Designing a minibinder for adenine phosphoribosyltransferase from Helotiales

Target sequence: MSTSPQTPESNQQLTTDHASQRREPESTPSSSELTSVTLKLRKALRNFPDFPIPGIDFVDILPLFANHDLHESLIRALELQVLLVNDGKKPDVIVGLDARGFLFGPSLALRLGAGFAPVRKRGKLPGPTEEASFEKEYGQDYFQIQKDAIKPGNRYWL

Starting binder sequence: RIKIIIVVLKFNNGDDDDDDVDKIIKAVVKLILAVTGGKSIVSVRKYKVFESKNVSIIGYRFELDV

Backbone model:
């Protein structure tokens, strides 16, 4: 098995073949494509130290959505990862969490041919909902989903 | 019996630690089971979709029998 960066010789290849070891395990076709896209996306991120409070180094991802190419690349990277983990098959539903999951969830679901179900903070969804709590450092918060948000086969019963 | 594959993507930008993320995902699982009528999760796979600096998007693939 090869791992490794070869490098330049660095690339040291001796020529590289990489031995092996170095075959840079990350260079499989899928891994290579995802690595390239991830690097492009990383370059567009920016930091705001001490925001919103001192001690936080906030990473701003909004530039990824403001530029069409970056946005498309992000959604494609998400699509590829979801398909990879699911043996090349689309999932039935993408669930997006309030609020940042709404930035990418619908586009991803549309690309995959999946449904999209939002989970929102308490009080923001109409109709009958299910609710669950979770503990945070400052007490508890609550998420809700509509009772009819996920149905087998996406059938409508009339 | 019907199998349903649900993917939850959680964005994390350094203001949530791992324990907070786990608590959030456990709450989401309760919601999913309640609305699908599933008795339990057949399998779960957690994977990173994007990671850079303090930002990540973590995917959770759930397989349920309904």
């Amino acid at each position: 098995m090869s791992t490794s960066p070869q490098t330049p010789e660095s690339n040291q290849q001796l020529t590289t073949d990489h031995a092996s070891q170095r075959r840079e395990p990350e260079s499989t076709p899928s891994s290579s494509e995802l690595t390239s896209v991830t690097l492009k996306l990383r370059k567009a991120l920016r930091n705001f130290p001490d925001f919103p409070i001192p001690g936080i180094d906030f990473v701003d991802i909004l530039p990824l959505f403001a530029n069409h190419d970056l946005h498309e690349s992000l959604i494609r990277a998400l699509e590829l990862q979801v398909l990879l983990v699911n043996d090349g098959k689309k999932p039935d539903v993408i669930v997006g969490l309030d609020a940042r999951g709404f930035l990418f969830g619908p586009s991803l679901a549309l690309r995959l041919g999946a449904g999209f179900a939002p989970v929102r903070k308490r009080g923001k969804l109409p109709g009958p909902t299910e609710e669950a709590s979770f503990e945070k450092e400052y007490g508890q918060d609550y998420f809700q989903i509509q009772k009819d948000a996920i149905k087998p086969g996406n059938r409508y019963w009339l | 019996r019907i199998k349903i594959i649900i993917v939850v993507l959680k964005f994390n930008n350094g203001d949530d630690d791992d324990d907070d993320v786990d608590k959030i995902i456990k709450a989401v699982v309760k919601l999913i089971l309640a609305v699908t009528g599933g008795k339990s999760i057949v399998s779960v796979r957690k994977y990173k979709v994007f990671e850079s600096k303090n930002v990540s998007i973590i995917g959770y693939r759930f397989e349920l029998d309904v």

Every structure and outcome here is computed, and none has been confirmed by experiment.

1. What does Phe11Asn+Lys23Arg, in the binder's first strand and its helix, do to the starting design? Prediction: The candidate ranks far lower. Phe11 lies against target Ile61, Arg100 and Phe104, whereas the small, polar Asn offers only a hydrogen bond to Arg100. Arg23 touches target Glu135 as Lys did. The binder shifts, and its backbone pairing with target Asp92 passes from Ile5 to Lys3, suggesting that the ring helps hold the strand in register.

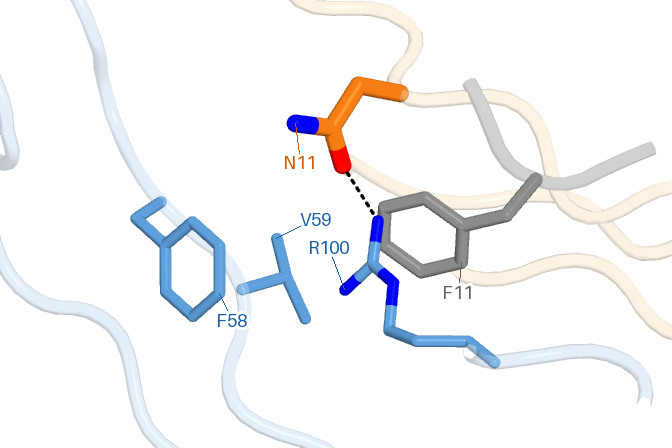
Phe11Asn near target Phe58, Val59 and Arg100, with the old binder overlaid on the new pose, the old side chain gray, the new one orange and target residues blue. In every panel, a dashed line is a polar contact in that particular model; the text goes by what most predictions agree on, which may be fewer bonds.

2. How does Ile5Val+Phe11Asn fare, with both mutations in the first strand? Prediction: The modelled interaction gets much weaker. Asn11 only grazes target Phe58 and Arg100. Ile5 pairs its backbone with target Asp92 and Val93, but Val5 pairs with Val93 and Val95 and lies beside Val82, Pro91 and Ile94. The strand has slid along the target, putting Val5 where binder Val7 was.

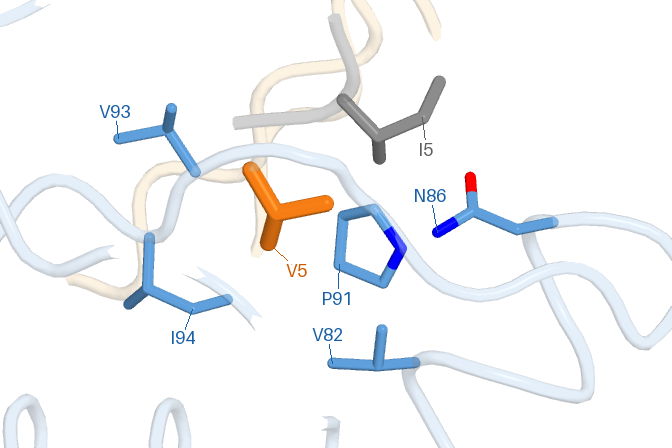
Ile5Val among target Val82, Pro91, Val93 and Ile94, with the old binder overlaid on the new pose.

3. What follows from Ala27Ile+Phe50Leu, in the helix and the loop after the second strand? Prediction: This pair ranks far below the running best. Ala27 touches target Phe134, and the bulkier Ile also reaches Ala132, Ser133 and Phe143. At position 50, Leu keeps target Leu45 but trades Thr38 and Leu41 for Arg42. A branched side chain may crowd the helix against the target, though the two effects cannot be separated here.

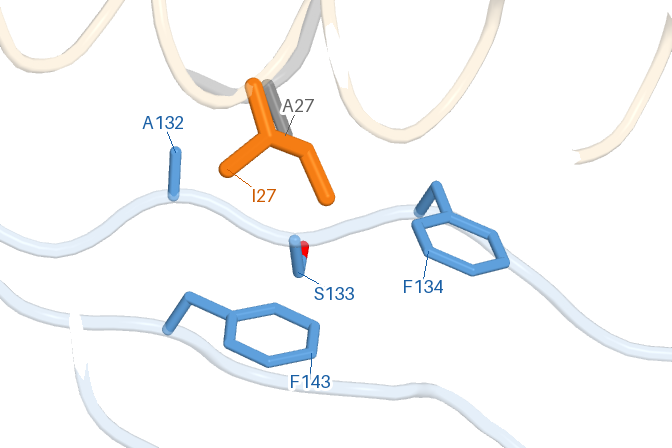
Ala27Ile beside target Ala132, Ser133, Phe134 and Phe143.

4. What about Lys10Ala+Lys53Trp, in the first strand and that same loop? Prediction: The ranking drops sharply. Ala10 removes a positive charge near target Arg100, but also most of Lys10's contact with target Leu97. Trp53 reaches target Asn47, where Lys had no steady partner. The nonpolar stem of Lys10 may be worth more than its charge costs, or the large Trp may suit the loop poorly.

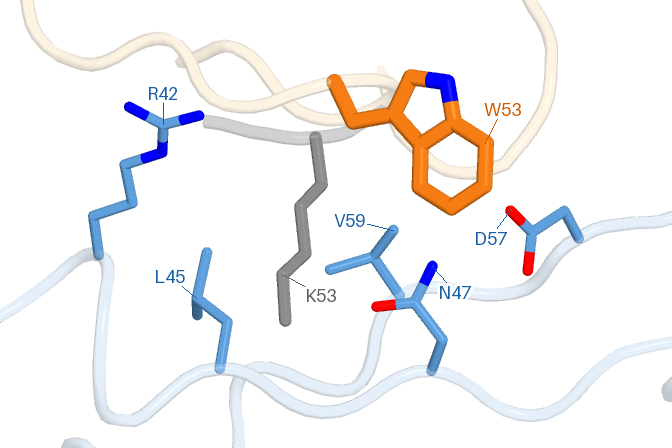
Lys53Trp near target Arg42, Leu45, Asn47 and Asp57.

5. How does the first strand respond to Lys3Arg+Phe11Met? Prediction: The modelled interaction weakens. Arg3, like Lys, only brushes target Asp92, and binder Ile4 loses its contact with that residue. Met11 keeps the ring's partners, target Ile61, Arg100 and Phe104. The contacts explain little, although a flexible chain may fill this site less well than a flat ring.

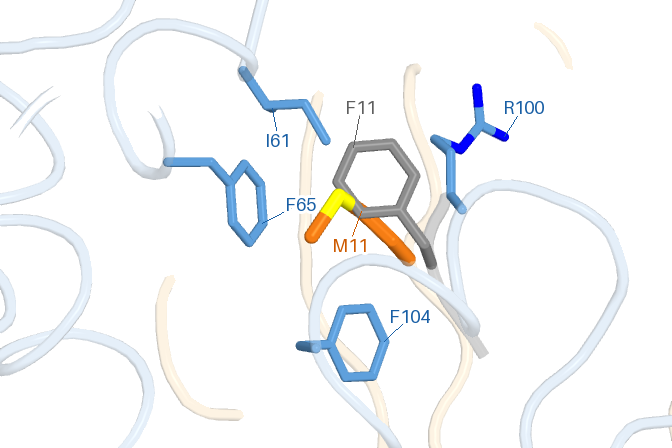
Phe11Met among target Ile61, Phe65, Arg100 and Phe104.

6. And Phe11Met+Asn54Tyr, which combines the strand mutation with one in the loop? Prediction: It ranks much lower. Tyr54 rests against target Asp57 and Val59, which Asn hardly reached, but Met11 now retains only target Arg100. The binder shifts, with Lys3 again taking over the backbone bonds to target Asp92. The added loop contact apparently cannot offset these changes.

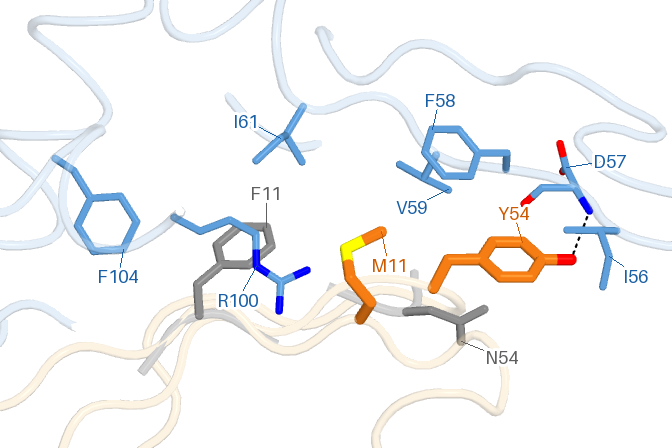
Phe11Met+Asn54Tyr near target Asp57, Val59, Ile61, Arg100 and Phe104.

7. What comes of Lys48Arg+Glu51Asp, in the second strand and the loop? Prediction: The ranking is essentially unchanged. Both mutations conserve charge. Position 48 goes from slight contact with target Gln81 to a backbone hydrogen bond, and Asp51 keeps Glu's backbone bond to target Arg42, although binder Ser52 loses touch with Arg42. Bonds made by the backbone plausibly depend little on side-chain length.

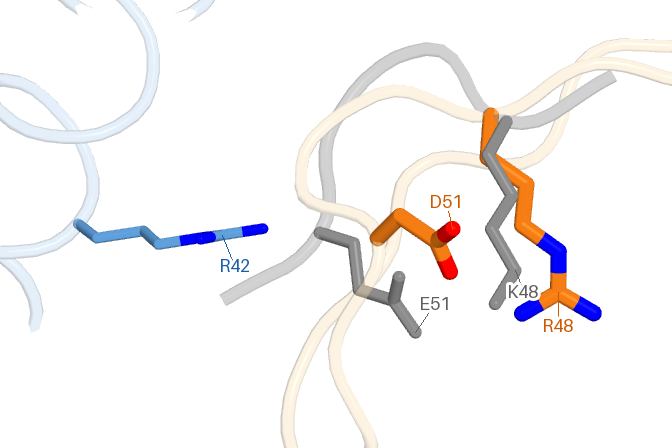
Lys48Arg+Glu51Asp, shown with target Arg42.

8. Where does Lys3Asn+Ala27Ile, in the first strand and the helix, stand? Prediction: It ranks well below the running best, by a large margin. Lys3 was marginal at the interface, but Asn3 hydrogen-bonds to target Asn86, touches Pro91 and pairs with Asp92 and Val93, replacing binder Ile5 as the pose shifts. Ile27 again extends to target Ala132 and Ser133. The register can therefore slip even with Phe11 present.

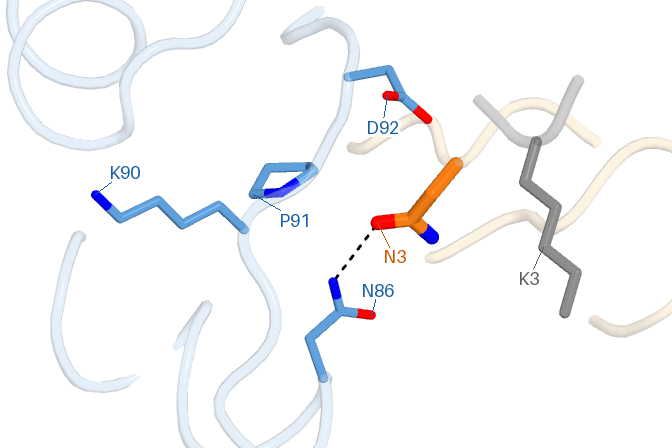
Lys3Asn near target Asn86, Pro91 and Asp92, with the old binder overlaid on the new pose.

9. What happens with Ser52Thr+Arg61Tyr, in the loop and the third strand? Prediction: The modelled interaction gets weaker. Thr52 keeps target Arg42 and picks up Leu45, which binder Phe50 gives up. Arg61 lies along target Val85 and hydrogen-bonds to Asn86, while Tyr merely touches Asn86. Arginine's long stem and polar tip seem better matched to this mixed surface.

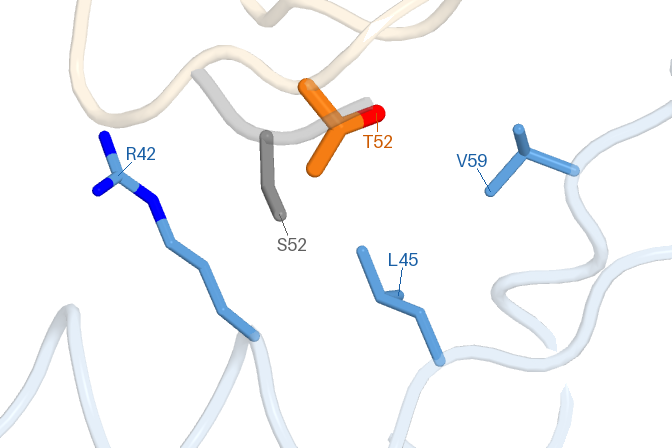
Ser52Thr beside target Arg42, Leu45 and Val59.

10. How do the second and third strands take Tyr47Ile+Ile57Asn? Prediction: The candidate ranks lower. Tyr47 covers target Gln81 and Val85, but Ile reaches only Gln81. Ile57 sits against target Leu78 and Phe104, while Asn finds no steady partner. Both mutations give up hydrophobic contact, a likely cost despite a new backbone bond between binder Leu9 and target Leu97.

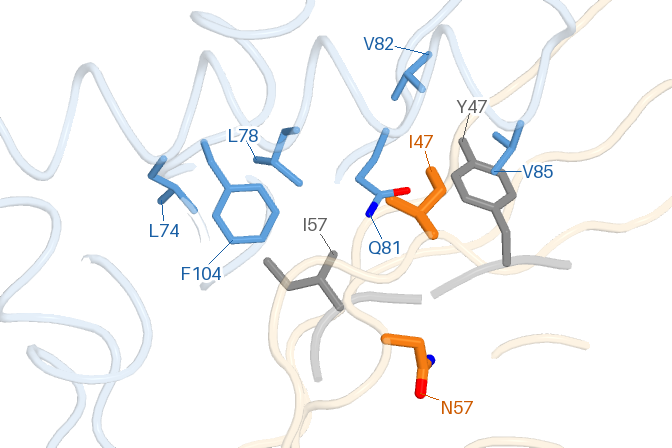
Tyr47Ile+Ile57Asn near target Leu78, Gln81, Val85 and Phe104.

11. What is the effect of Ile2Leu+Asp20Gly, in the first strand and the helix? Prediction: The two designs rank about level. Leu2 lets go of target Pro152, which Ile touched, and neither Asp nor Gly at position 20 has a lasting target contact. Both positions appear peripheral.

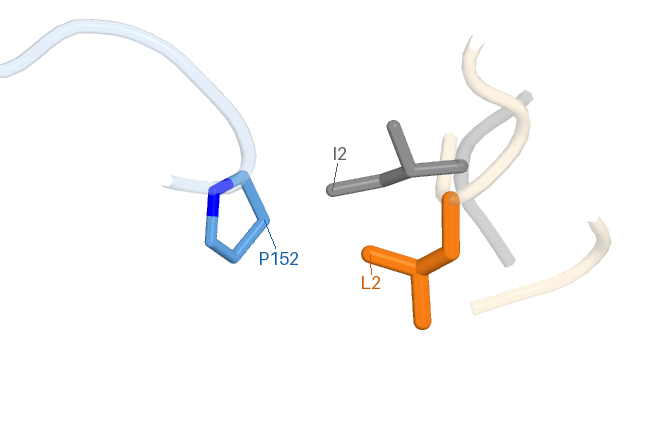
Ile2Leu near target Pro152.

12. What does Ile24Glu+Tyr47Phe do in the helix and the second strand? Prediction: It ranks higher and becomes the running best, so both mutations carry forward. Glu24 keeps Ile's contacts with target Phe134 and Phe143, presumably through its methylene groups. Phe47 retains target Gln81 and Val85 and adds Val82, so a ring without the hydroxyl may suit these valines. Binder Arg45 also gains a salt bridge with target Asp87, and binder Val28 reaches target Phe143. Neither mutation can be credited alone.

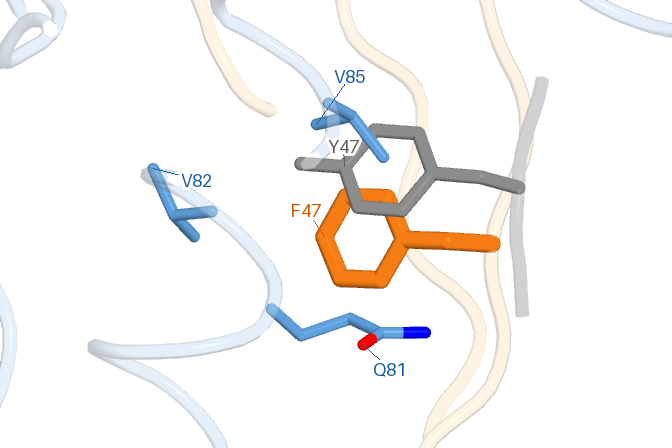
Tyr47Phe beside target Gln81, Val82 and Val85.

13. How does Ile5Val+Phe11Asn fare in the first strand of this running best? Prediction: It ranks lower. Asn11 exchanges the ring's hydrophobic contacts for a hydrogen bond to target Arg100. Val5 again slides along to pair with target Val93 and Val95, and binder Val7 loses target Val82. The mutations at positions 24 and 47 do not prevent the slip.

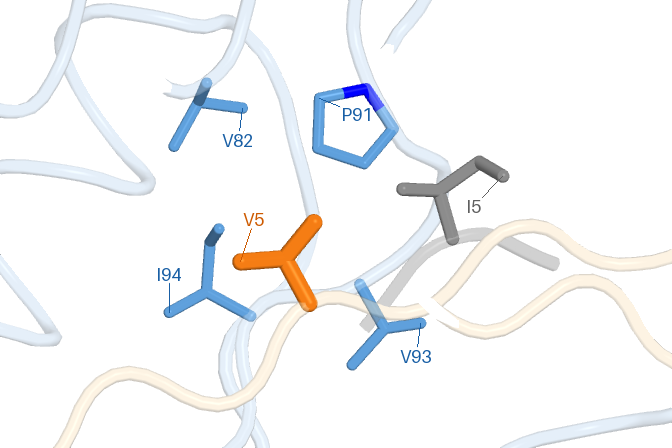
Ile5Val among target Val82, Pro91, Val93 and Ile94, with the old binder overlaid on the new pose.

14. What about Ile2Leu+Phe11Asn, at opposite ends of that strand? Prediction: The modelled interaction becomes weaker. Leu2 touches target Asp92 as well as Pro152, but Asn11 scarcely reaches target Arg100, and the pose shifts. Since Ile2Leu was part of a neutral pair in candidate 11, losing Phe11 is the likelier cause.

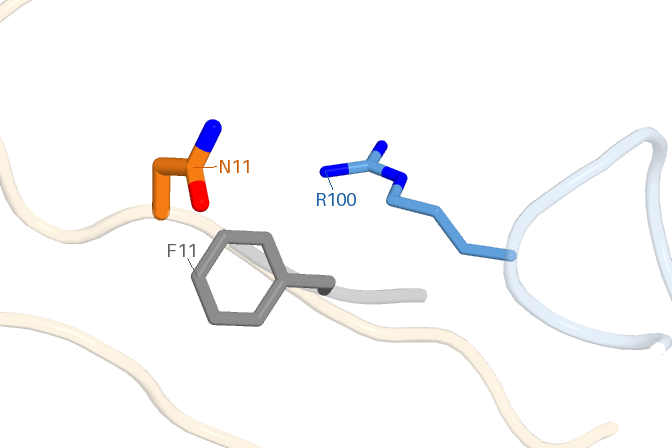
Phe11Asn near target Arg100, with the old binder overlaid on the new pose.

15. What results from Lys23Arg+Lys48Arg, in the helix and the second strand? Prediction: The modelled interaction holds roughly steady. Lys23 forms a salt bridge with target Glu135 in the running best, and Arg instead hydrogen-bonds to that residue's backbone. Position 48 loses its backbone bond to target Gln81. Either basic residue seems acceptable at these sites.

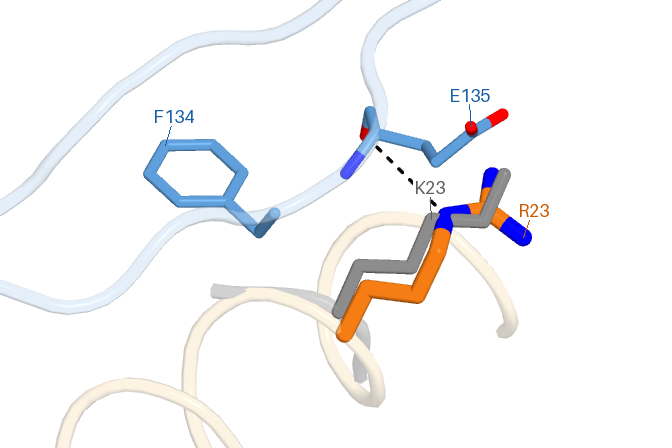
Lys23Arg beside target Phe134 and Glu135.

16. How does Val49Ala+Phe50Leu fare, where the second strand meets the loop? Prediction: The modelled interaction gets stronger, and this candidate becomes the running best. Ala49 retains only a trace of Val's contact with target Leu78 and Gln81. Phe50, by now against target Leu45, Ile61, Leu64 and Leu74, gives way to a Leu that touches Leu41. The contacts do not explain the gain, though smaller side chains may let the loop settle more easily. Phe50Leu also appeared in candidate 3, which casts suspicion on its partner there, Ala27Ile.

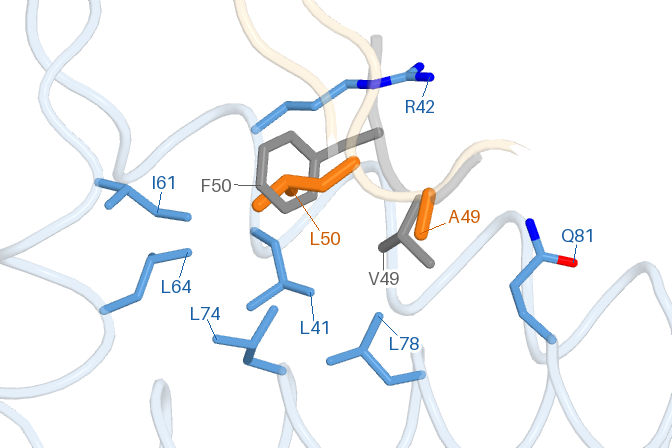
Val49Ala+Phe50Leu near target Leu41, Ile61, Leu64, Leu74, Leu78 and Gln81.

17. What does Phe11Asn+Arg61Tyr, in the first and third strands, do to this running best? Prediction: The result ranks far lower. Asn11 only skims target Phe58, Val59 and Arg100, while Tyr61 loses the contact with target Val85 and the hydrogen bond to Asn86. Backbone pairing with target Asp92 again passes from binder Ile5 to Lys3. The losses at the two sites may add up.

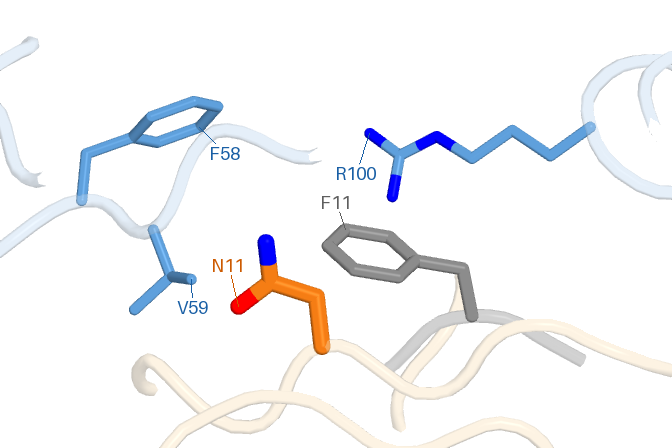
Phe11Asn near target Phe58, Val59 and Arg100, with the old binder overlaid on the new pose.

18. How does Phe11Asn+Asp20Leu, in the first strand and the helix, compare? Prediction: It ranks lower than the running best. Leu20 reaches target Phe134 and Lys136, where Asp had no steady contact. Asn11, however, abandons target Ile61 and Phe104, and binder Ile5 again loses its bonds to target Asp92. Extra contact from the helix does not appear to replace the ring.

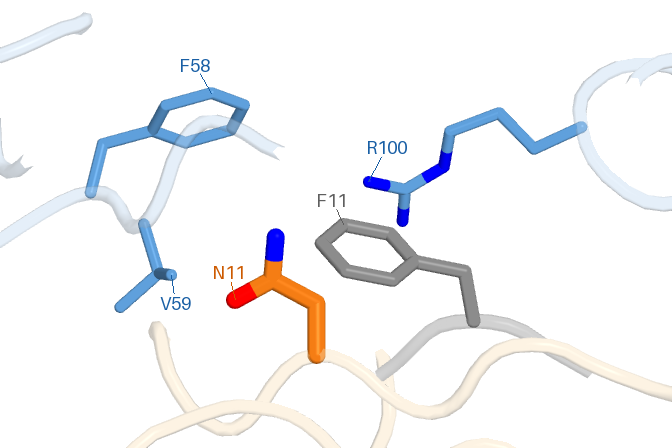
Phe11Asn beside target Phe58, Val59 and Arg100, with the old binder overlaid on the new pose.

The best design overall is candidate 16, carrying Ile24Glu+Tyr47Phe+Val49Ala+Phe50Leu. It ranks far higher than the start, and its interface is predicted with confidence.

Final binder sequence: RIKIIIVVLKFNNGDDDDDDVDKEIKAVVKLILAVTGGKSIVSVRKFKALESKNVSIIGYRFELDV

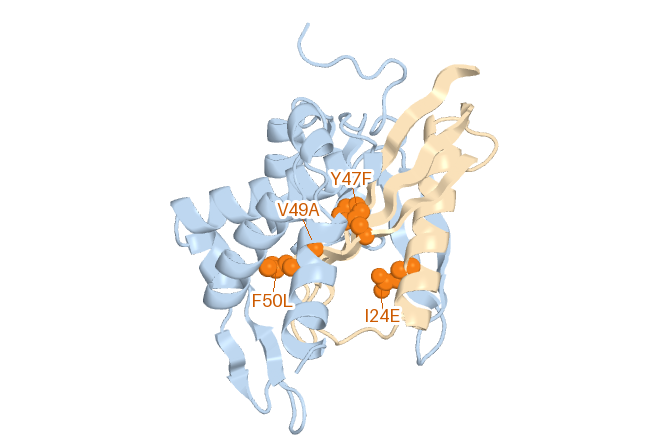
The whole final complex, with the target pale blue, the binder pale orange and the side chains that differ from the start as orange spheres.

The predictions favor a binder whose hydrophobic first strand pairs with target Asp92, Val93 and Val95 through Ile5, Val7 and Leu9. They favor Phe at position 11, against target Ile61, Arg100 and Phe104, as every candidate with Asn or Met there ranks lower. On the helix, the preferred design keeps a small Ala27 against target Phe134, Glu24 beside Phe134 and Phe143, and Leu31 nestled among target Val119, Phe143 and Ile145.

Elsewhere, the predictions favor an aromatic residue at 47 over target Gln81 and Val85, the smaller Ala49 and Leu50 together, a hydrophobic Ile57 against target Leu78 and Phe104, and Arg61 reaching target Asn86. Positions 2, 20, 23, 48 and 51 appear more tolerant. Because all mutations came in pairs, these individual preferences remain inferences. The changes to avoid are those that shift the first strand's register, enlarge position 27, or put Asn in place of the hydrophobic residues at 11 or 57.